# Nanobody changes against a (4Fe-4S)-binding protein

The target was a (4Fe-4S)-binding protein, possibly a single domain of it, from Syntrophobacterales bacterium CG23_combo_of_CG06-09_8_20_14_all_48_27.

Target sequence: MKGSDFCLLVTEPTPFGLNDLKLAVEMVRKLGVPLGVLINCSDIGDRKVWQYCEIEKIPLLMEIPFERRIAVAYSKGVPLVEEIPEYRKRFQDLYCHMENKVREKSE

Starting nanobody: EVQLVESGGGLVQPGGSLRLSCVGSGRMSDYSYMGWYRQAPGQEPEFLARIFNVGDINYADSVKGRFTISRDLAKSTVYLQMDYLKPEDTAVYYCNAQRLLEGDIAWGQGTQVTVSS

This is the structural model for those sequences.
């Protein structure tokens, strides 16, 4: 199904953001879906989310500063990016690129 | 595996400019980002700039307005243009890149930049 070929997880560099990210990664990995991370409010807080992603080999796909922060929706406990007109093309390009890359590795 | 090779370092006077290059072994589309760090002797590595697959760029506050990251997709190359260099910019400059699906991060060998009279 479209949109199920890749999961873009959103977090913030706070203790709650890190904890929620860890739980979401565990869940998404059980589904066997490739994932990547967008760090919202990336210019505040600490660097622990970056360290976690590096250790877990999770692709970092975007960083959005607090000034341009985006809204997040939860689907089955997973914090996902809702459609945002300002970033729509950027997200569409990213999803298209990731889908093509996954397909290349599968063939 | 990703192989990265930096070049363009050297000795420059204060106020001068240098352009660093980093050539990656894969296609640019294979990376989630490429970026630049530096490390002076006895100091922790310092993030400078990162350019993401989608083209978004982030800079460290310490270099905004003086450093510019760019890329050439056809050559799988990322550049760091450094202007108005100061003695405190003296360091070994490293390129890094993260693979899009695998998530592993590769580092280049580093290139020395020395800003001195």
């Amino acid at each position: 199904m479209k949109g199920s070929d890749f999961c873009l997880l959103v977090t913030e560099p706070t203790p709650f953001g890190l904890n929620d990210l860890k739980l979401a990664v565990e869940m998404v990995r059980k589904l066997g879906v490739p994932l990547g991370v967008l760090i919202n409010c990336s210019d505040i807080g600490d660097r622990k989310v970056w360290q976690y992603c590096e250790i877990e080999k999770i692709p970092l796909l975007m960083e959005i500063p607090f000034e341009r922060r985006i809204a997040v929706a939860y689907s089955k406990g997973v914090p996902l990016v809702e459609e945002i007109p300002e970033y729509r093309k950027r997200f569409q390009d990213l999803y298209c690129h990731m889908e093509n890359k996954v397909r290349e590795k599968s063939e | 595996e990703v192989q990265l090779v930096e070049s363009g370092g050297g000795l420059v006077q204060p106020g001068g400019s240098l352009r660093l290059s980093c050539v990656g072994s894969g296609r640019m589309s294979d990376y989630s980002y490429m970026g630049w760090y530096r490390q002076a002797p006895g100091q922790e590595p310092e993030f400078l700039a990162r350019i993401f697959n989608v083209g978004d760029i982030n800079y460290a506050d310490s270099v905004k307005g003086r450093f510019t990251i760019s890329r050439d997709l056809a050559k799988s190359t990322v550049y760091l243009q450094m202007d108005y260099l100061k003695p405190e910019d003296t360091a070994v400059y490293y390129c890094n890149a993260q693979r899009l699906l695998e998530g592993d991060i590769a580092w280049g060998q580093g290139t020395q930049v020395t800003v001195s009279s």

Numbering is sequential along each chain, without an antibody scheme. All structures were predicted, and effects on binding were calculated from them, not measured.

The site centered on a loop and strand of the target, Lys57 to Glu63, and a helical face running from Arg90 to Lys105. Binder Ser32, Tyr33, Phe52 and Gln98 lay along the first stretch, while all three CDR loops reached the helix. Salt bridges tied the binder to target Glu63, Arg90, Lys101, Glu104 and Lys105.

Each mutant was made from, and compared with, the baseline: the best design up to that point. All changes were in the binder.

## Phe52→Val + Gly103→Trp

Phe52 in CDR2 rested on target Leu60 through Glu63, while Gly103 in CDR3 grazed target Lys57 through Pro59. Computed binding went down sharply, and the nanobody could not be placed reliably. Lost aromatic packing or crowding by tryptophan could have been responsible.

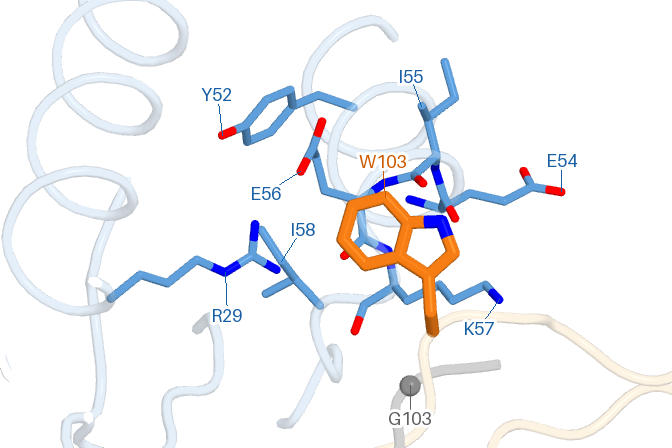
Gly103→Trp laid onto the baseline pose, with the old residue gray, the new one orange, and target residues including Glu54, Lys57 and Ile58 blue. The close-ups each come from a single predicted structure, whose polar contacts are dashed; some don't hold up in repeat predictions, and the text doesn't count them.

## Asp30→Tyr + Phe52→Ile

Asp30 in CDR1 formed a salt bridge with target Lys101, and Phe52 covered the target strand. The calculation strongly disfavored the pair and gave no dependable complex. A charge and a flat ring were removed together, so neither can be blamed alone.

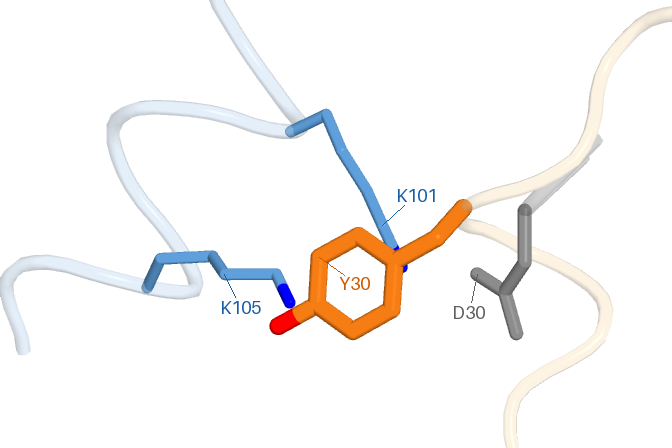
Asp30→Tyr on the baseline pose, beside target Lys101 and Lys105.

## Ser32→Met

Ser32 in CDR1 hydrogen-bonded to the backbone of target Leu60. The modelled interface deteriorated badly. The mutant's placement was uncertain, but a position so near the target backbone probably lacked room for methionine.

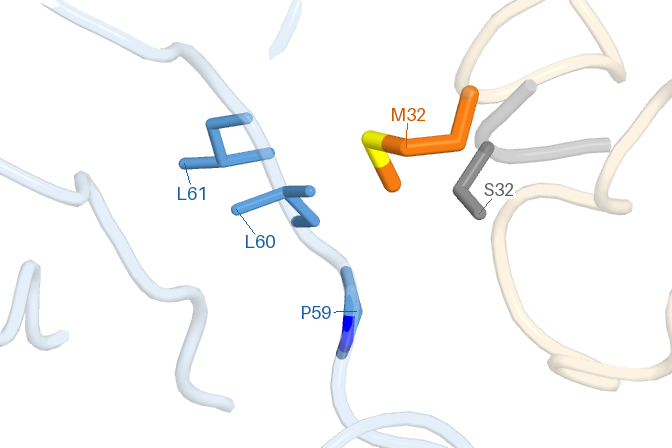
Ser32→Met with target Pro59, Leu60 and Leu61.

## Arg50→Tyr

Arg50 in CDR2 paired with target Glu63 but also sat near the like charge of target Arg47. Tyrosine was expected to hurt greatly, and no convincing arrangement emerged. The salt bridge was presumably worth more than any relief from repulsion.

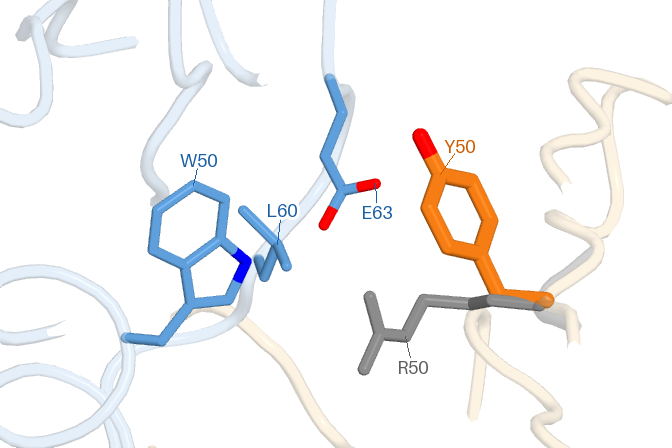
Arg50→Tyr on the baseline pose, with target Trp50, Leu60 and Glu63.

## Gly103→Leu

Gly103, in only glancing contact with target Lys57, Ile58 and Pro59, was now changed alone. Computed binding fell steeply, leaving no trustworthy contacts to inspect. Glycine may have allowed a close approach, or a backbone conformation that other residues adopt poorly.

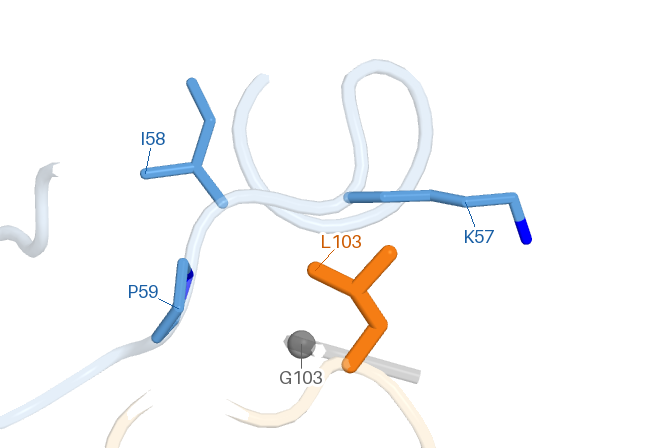
Gly103→Leu with target Lys57, Ile58 and Pro59.

## Ser32→Trp + Ile105→Tyr

Ser32 bonded to the target's Leu60 backbone, and Ile105 in CDR3 leaned on target Glu54. The two aromatics were heavily disfavored, and the docking became uncertain. Crowding at binder position 32 would fit the methionine result, although the tyrosine may have contributed.

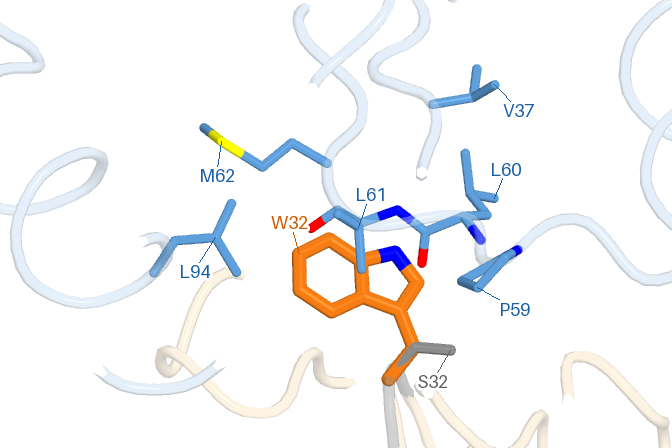
Ser32→Trp on the baseline pose, amid target residues including Pro59, Leu60, Leu61 and Leu94.

## Phe52→Asn

The Phe52 ring lay across target Leu60, Leu61, Met62 and Glu63. With asparagine, the modelled interface deteriorated severely and lost its defined geometry. This single change suggested that a small polar amide could not replace the ring's broad nonpolar surface.

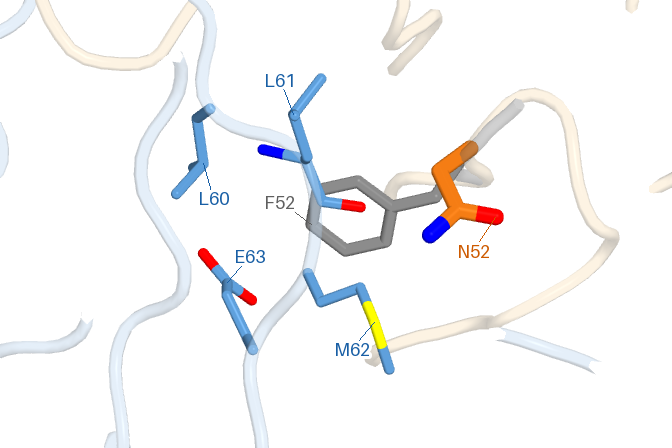
Phe52→Asn on the baseline pose, against target Leu60 through Glu63.

## Ser32→Asp + Leu100→Val

Ser32 met the target backbone at Leu60, while Leu100 in CDR3 touched target Met98. Computed binding dropped a long way, with no reliable pose. Aspartate may have buried a charge in a tight space, or valine may have been too short to pack.

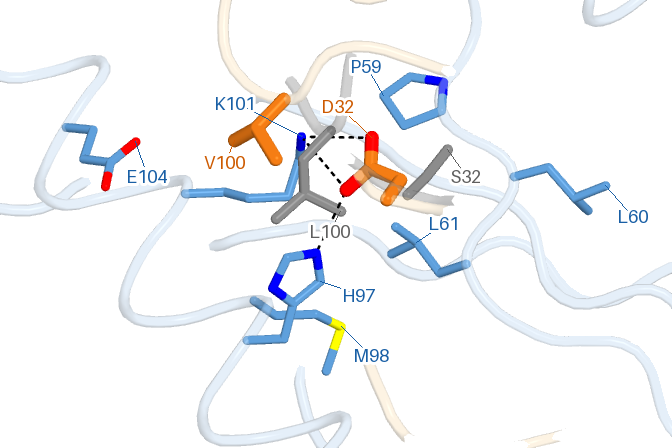
Ser32→Asp + Leu100→Val with target residues including Leu60, His97 and Met98.

## Gly103→Thr

Gly103 skimmed the target loop around Pro59. The calculation strongly disfavored threonine and could not settle on a complex. Since a modest polar side chain fared like leucine, the likely problem was space or backbone geometry.

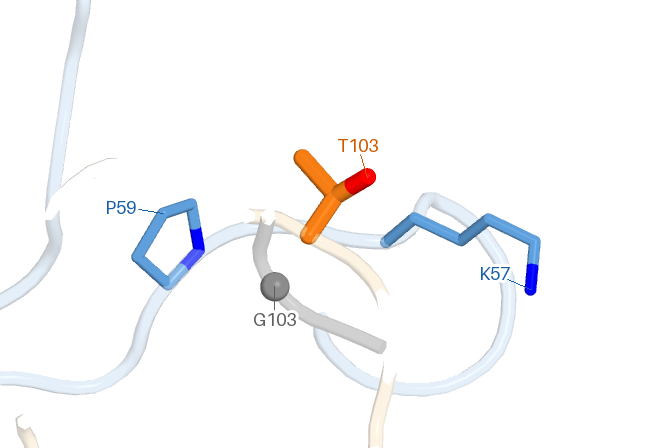
Gly103→Thr with target Lys57 and Pro59.

## Phe52→Met + Leu100→Arg

Phe52 packed along the target strand, and Leu100 against target Met98. These changes were expected to hurt badly, and the binding mode was unresolved. Flexible methionine may have been a poor substitute for the ring, or arginine a poor match for a nonpolar patch.

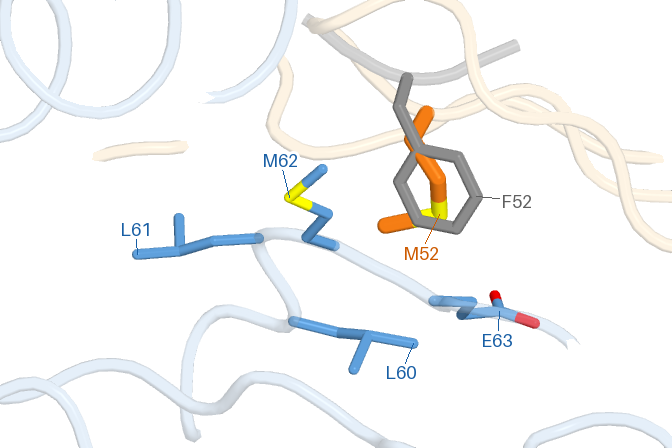
Phe52→Met with target Leu60 through Glu63.

## Arg27→Gln + Arg50→Asn

Arg27 in CDR1 bridged to target Glu104, near target Lys101, and Arg50 bridged to target Glu63. Computed binding went far down, without a credible placement. Losing the salt bridges was a plausible cause, but the share of binder Arg27 was not isolated.

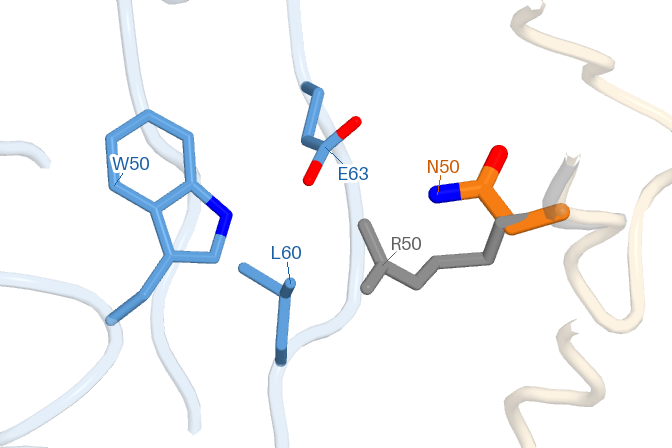
Arg50→Asn on the baseline pose, with target Trp50, Leu60 and Glu63.

## Gln98→Tyr

Gln98 in CDR3 hydrogen-bonded to the backbone of target Ile58 and Leu60 and lay against the intervening Pro59. The modelled interface deteriorated drastically, leaving the orientation in doubt. A bulky ring probably could not reproduce the amide's backbone bonding.

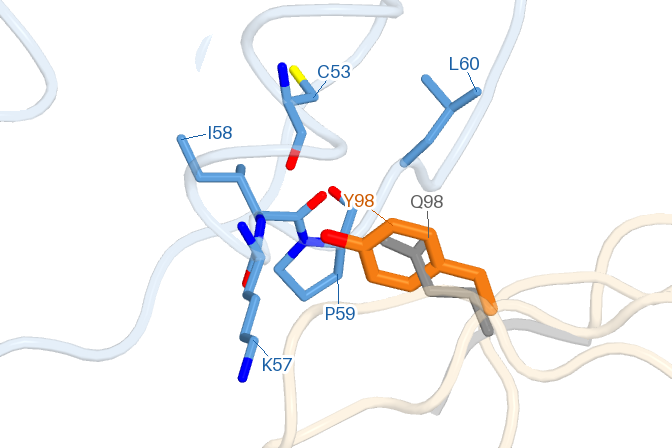
Gln98→Tyr on the baseline pose, near target Cys53 and Lys57 through Leu60.

## Asn58→Arg

The baseline was still the starting design, whose Asn58 in CDR2 hydrogen-bonded to target Glu63. Computed binding went up. Arginine packed against that glutamate and formed a salt bridge with it. This apparently outweighed two losses elsewhere: the backbone hydrogen bond from binder Ser29 to target His97, and the packing of binder Leu101 against target Lys105. The mutant became the baseline.

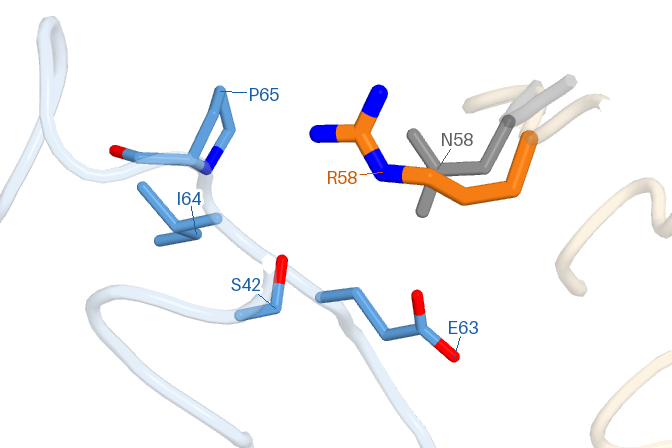
Asn58→Arg with target Ser42, Glu63, Ile64 and Pro65.

## Leu100→Tyr

In the new baseline, Leu100 touched target His97 and Met98. Tyrosine was disfavored by the calculation and dropped. It kept those neighbors and added target Leu61 and Lys101, while binder Leu101 regained target Lys105. The contacts did not explain the decline.

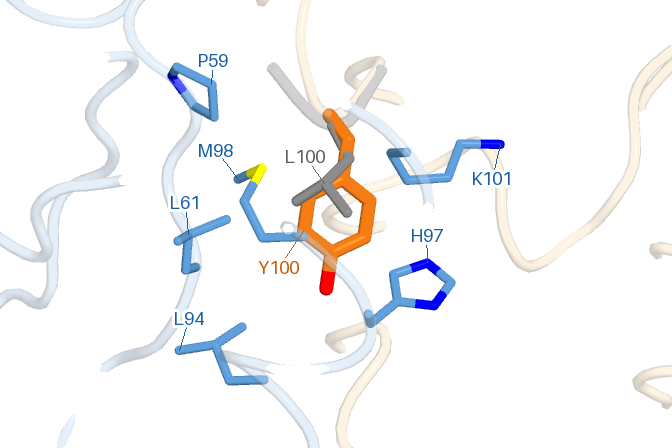
Leu100→Tyr with target residues including Leu61, His97, Met98 and Lys101.

## Gln98→Met

The Gln98 amide held the target backbone at Ile58 and Leu60. Computed binding went down, so glutamine stayed. Methionine packed against target Pro59 and Leu60, and binder Val54 gained contact with target Arg90, but the hydrogen bonds were gone. Together with the tyrosine result, this pointed to a need for the amide.

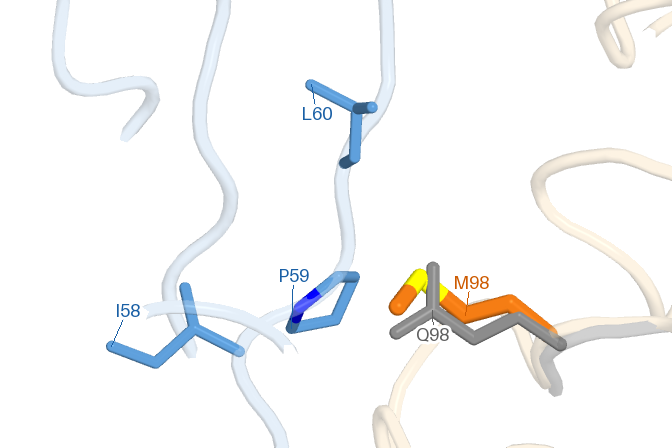
Gln98→Met with target Ile58, Pro59 and Leu60.

## Asn53→Val

Asn53 in CDR2 both touched and hydrogen-bonded to target His97. The modelled interface improved, and valine joined Arg58 in the baseline. It kept the packing without the bond. Binder Ser29 recovered its backbone bond to target His97, binder Leu100 shifted from that histidine to target Lys101, and binder Leu101 again met target Lys105. Valine may have let the neighboring loops sit better on the helix.

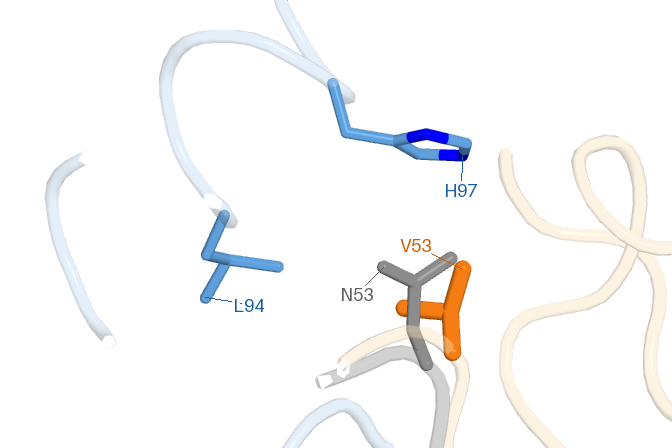
Asn53→Val with target Leu94 and His97.

## Ser32→Ala + Val54→Arg

Ser32 still bonded to the target's Leu60 backbone, and Val54 in CDR2 rested on target Leu94. The pair was favored by the calculation and kept.

Alanine gave up the hydrogen bond and tucked against target Pro59. Arginine retained the Leu94 contact, formed a salt bridge with target Asp93, and both packed against and hydrogen-bonded to target His97. Binder Ser29 gained a bond to target Lys101, while binder Asp56 lost its packing against target Arg90 but kept the salt bridge. The new contacts offered a plausible explanation, though neither change was tested alone.

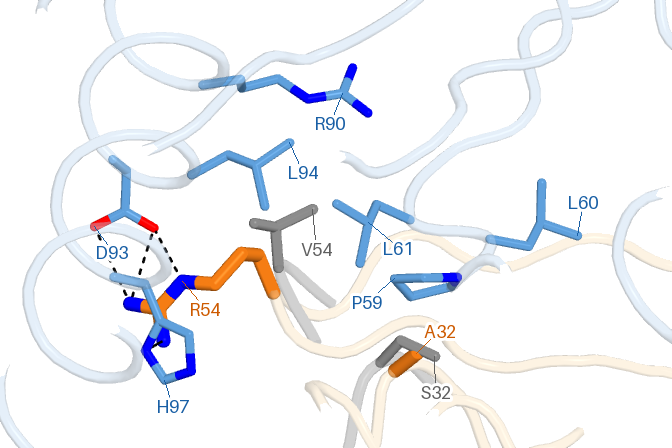
Ser32→Ala + Val54→Arg with target residues including Pro59, Asp93, Leu94 and His97.

## Ser32→Ala + Asn53→Val + Val54→Arg + Asn58→Arg

The best design carried these four changes. Its interface was confidently predicted, and its computed binding was far above that of the start.

Final sequence: EVQLVESGGGLVQPGGSLRLSCVGSGRMSDYAYMGWYRQAPGQEPEFLARIFVRGDIRYADSVKGRFTISRDLAKSTVYLQMDYLKPEDTAVYYCNAQRLLEGDIAWGQGTQVTVSS

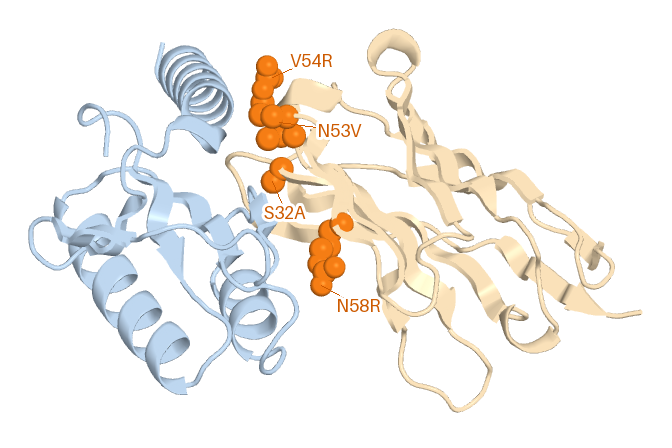
The final complex, with the target pale blue, the binder pale orange and the changed side chains as orange spheres.

## What this target wants from a binder

Along the target's loop and strand, the predictions favored an aromatic ring at binder position 52 and a backbone-bonding glutamine at 98. They also favored arginines at binder positions 50 and 58, both paired with target Glu63.

On the helix, the preferred design set binder Val53 against target His97, Leu100 against target Met98, and Arg54 within reach of target Asp93. It retained the salt bridges of binder Arg27, Asp30, Asp56 and Glu102, whose individual worth was untested.

The predictions argued for glycine at binder position 103 and a small, uncharged residue at 32, where the hydroxyl appeared dispensable. They argued against adding bulk at either spot, enlarging binder Leu100 to tyrosine, or giving up binder Phe52, Gln98 or Arg50. A lightly contacting residue was not necessarily free to change, and more contacts did not always mean better computed binding.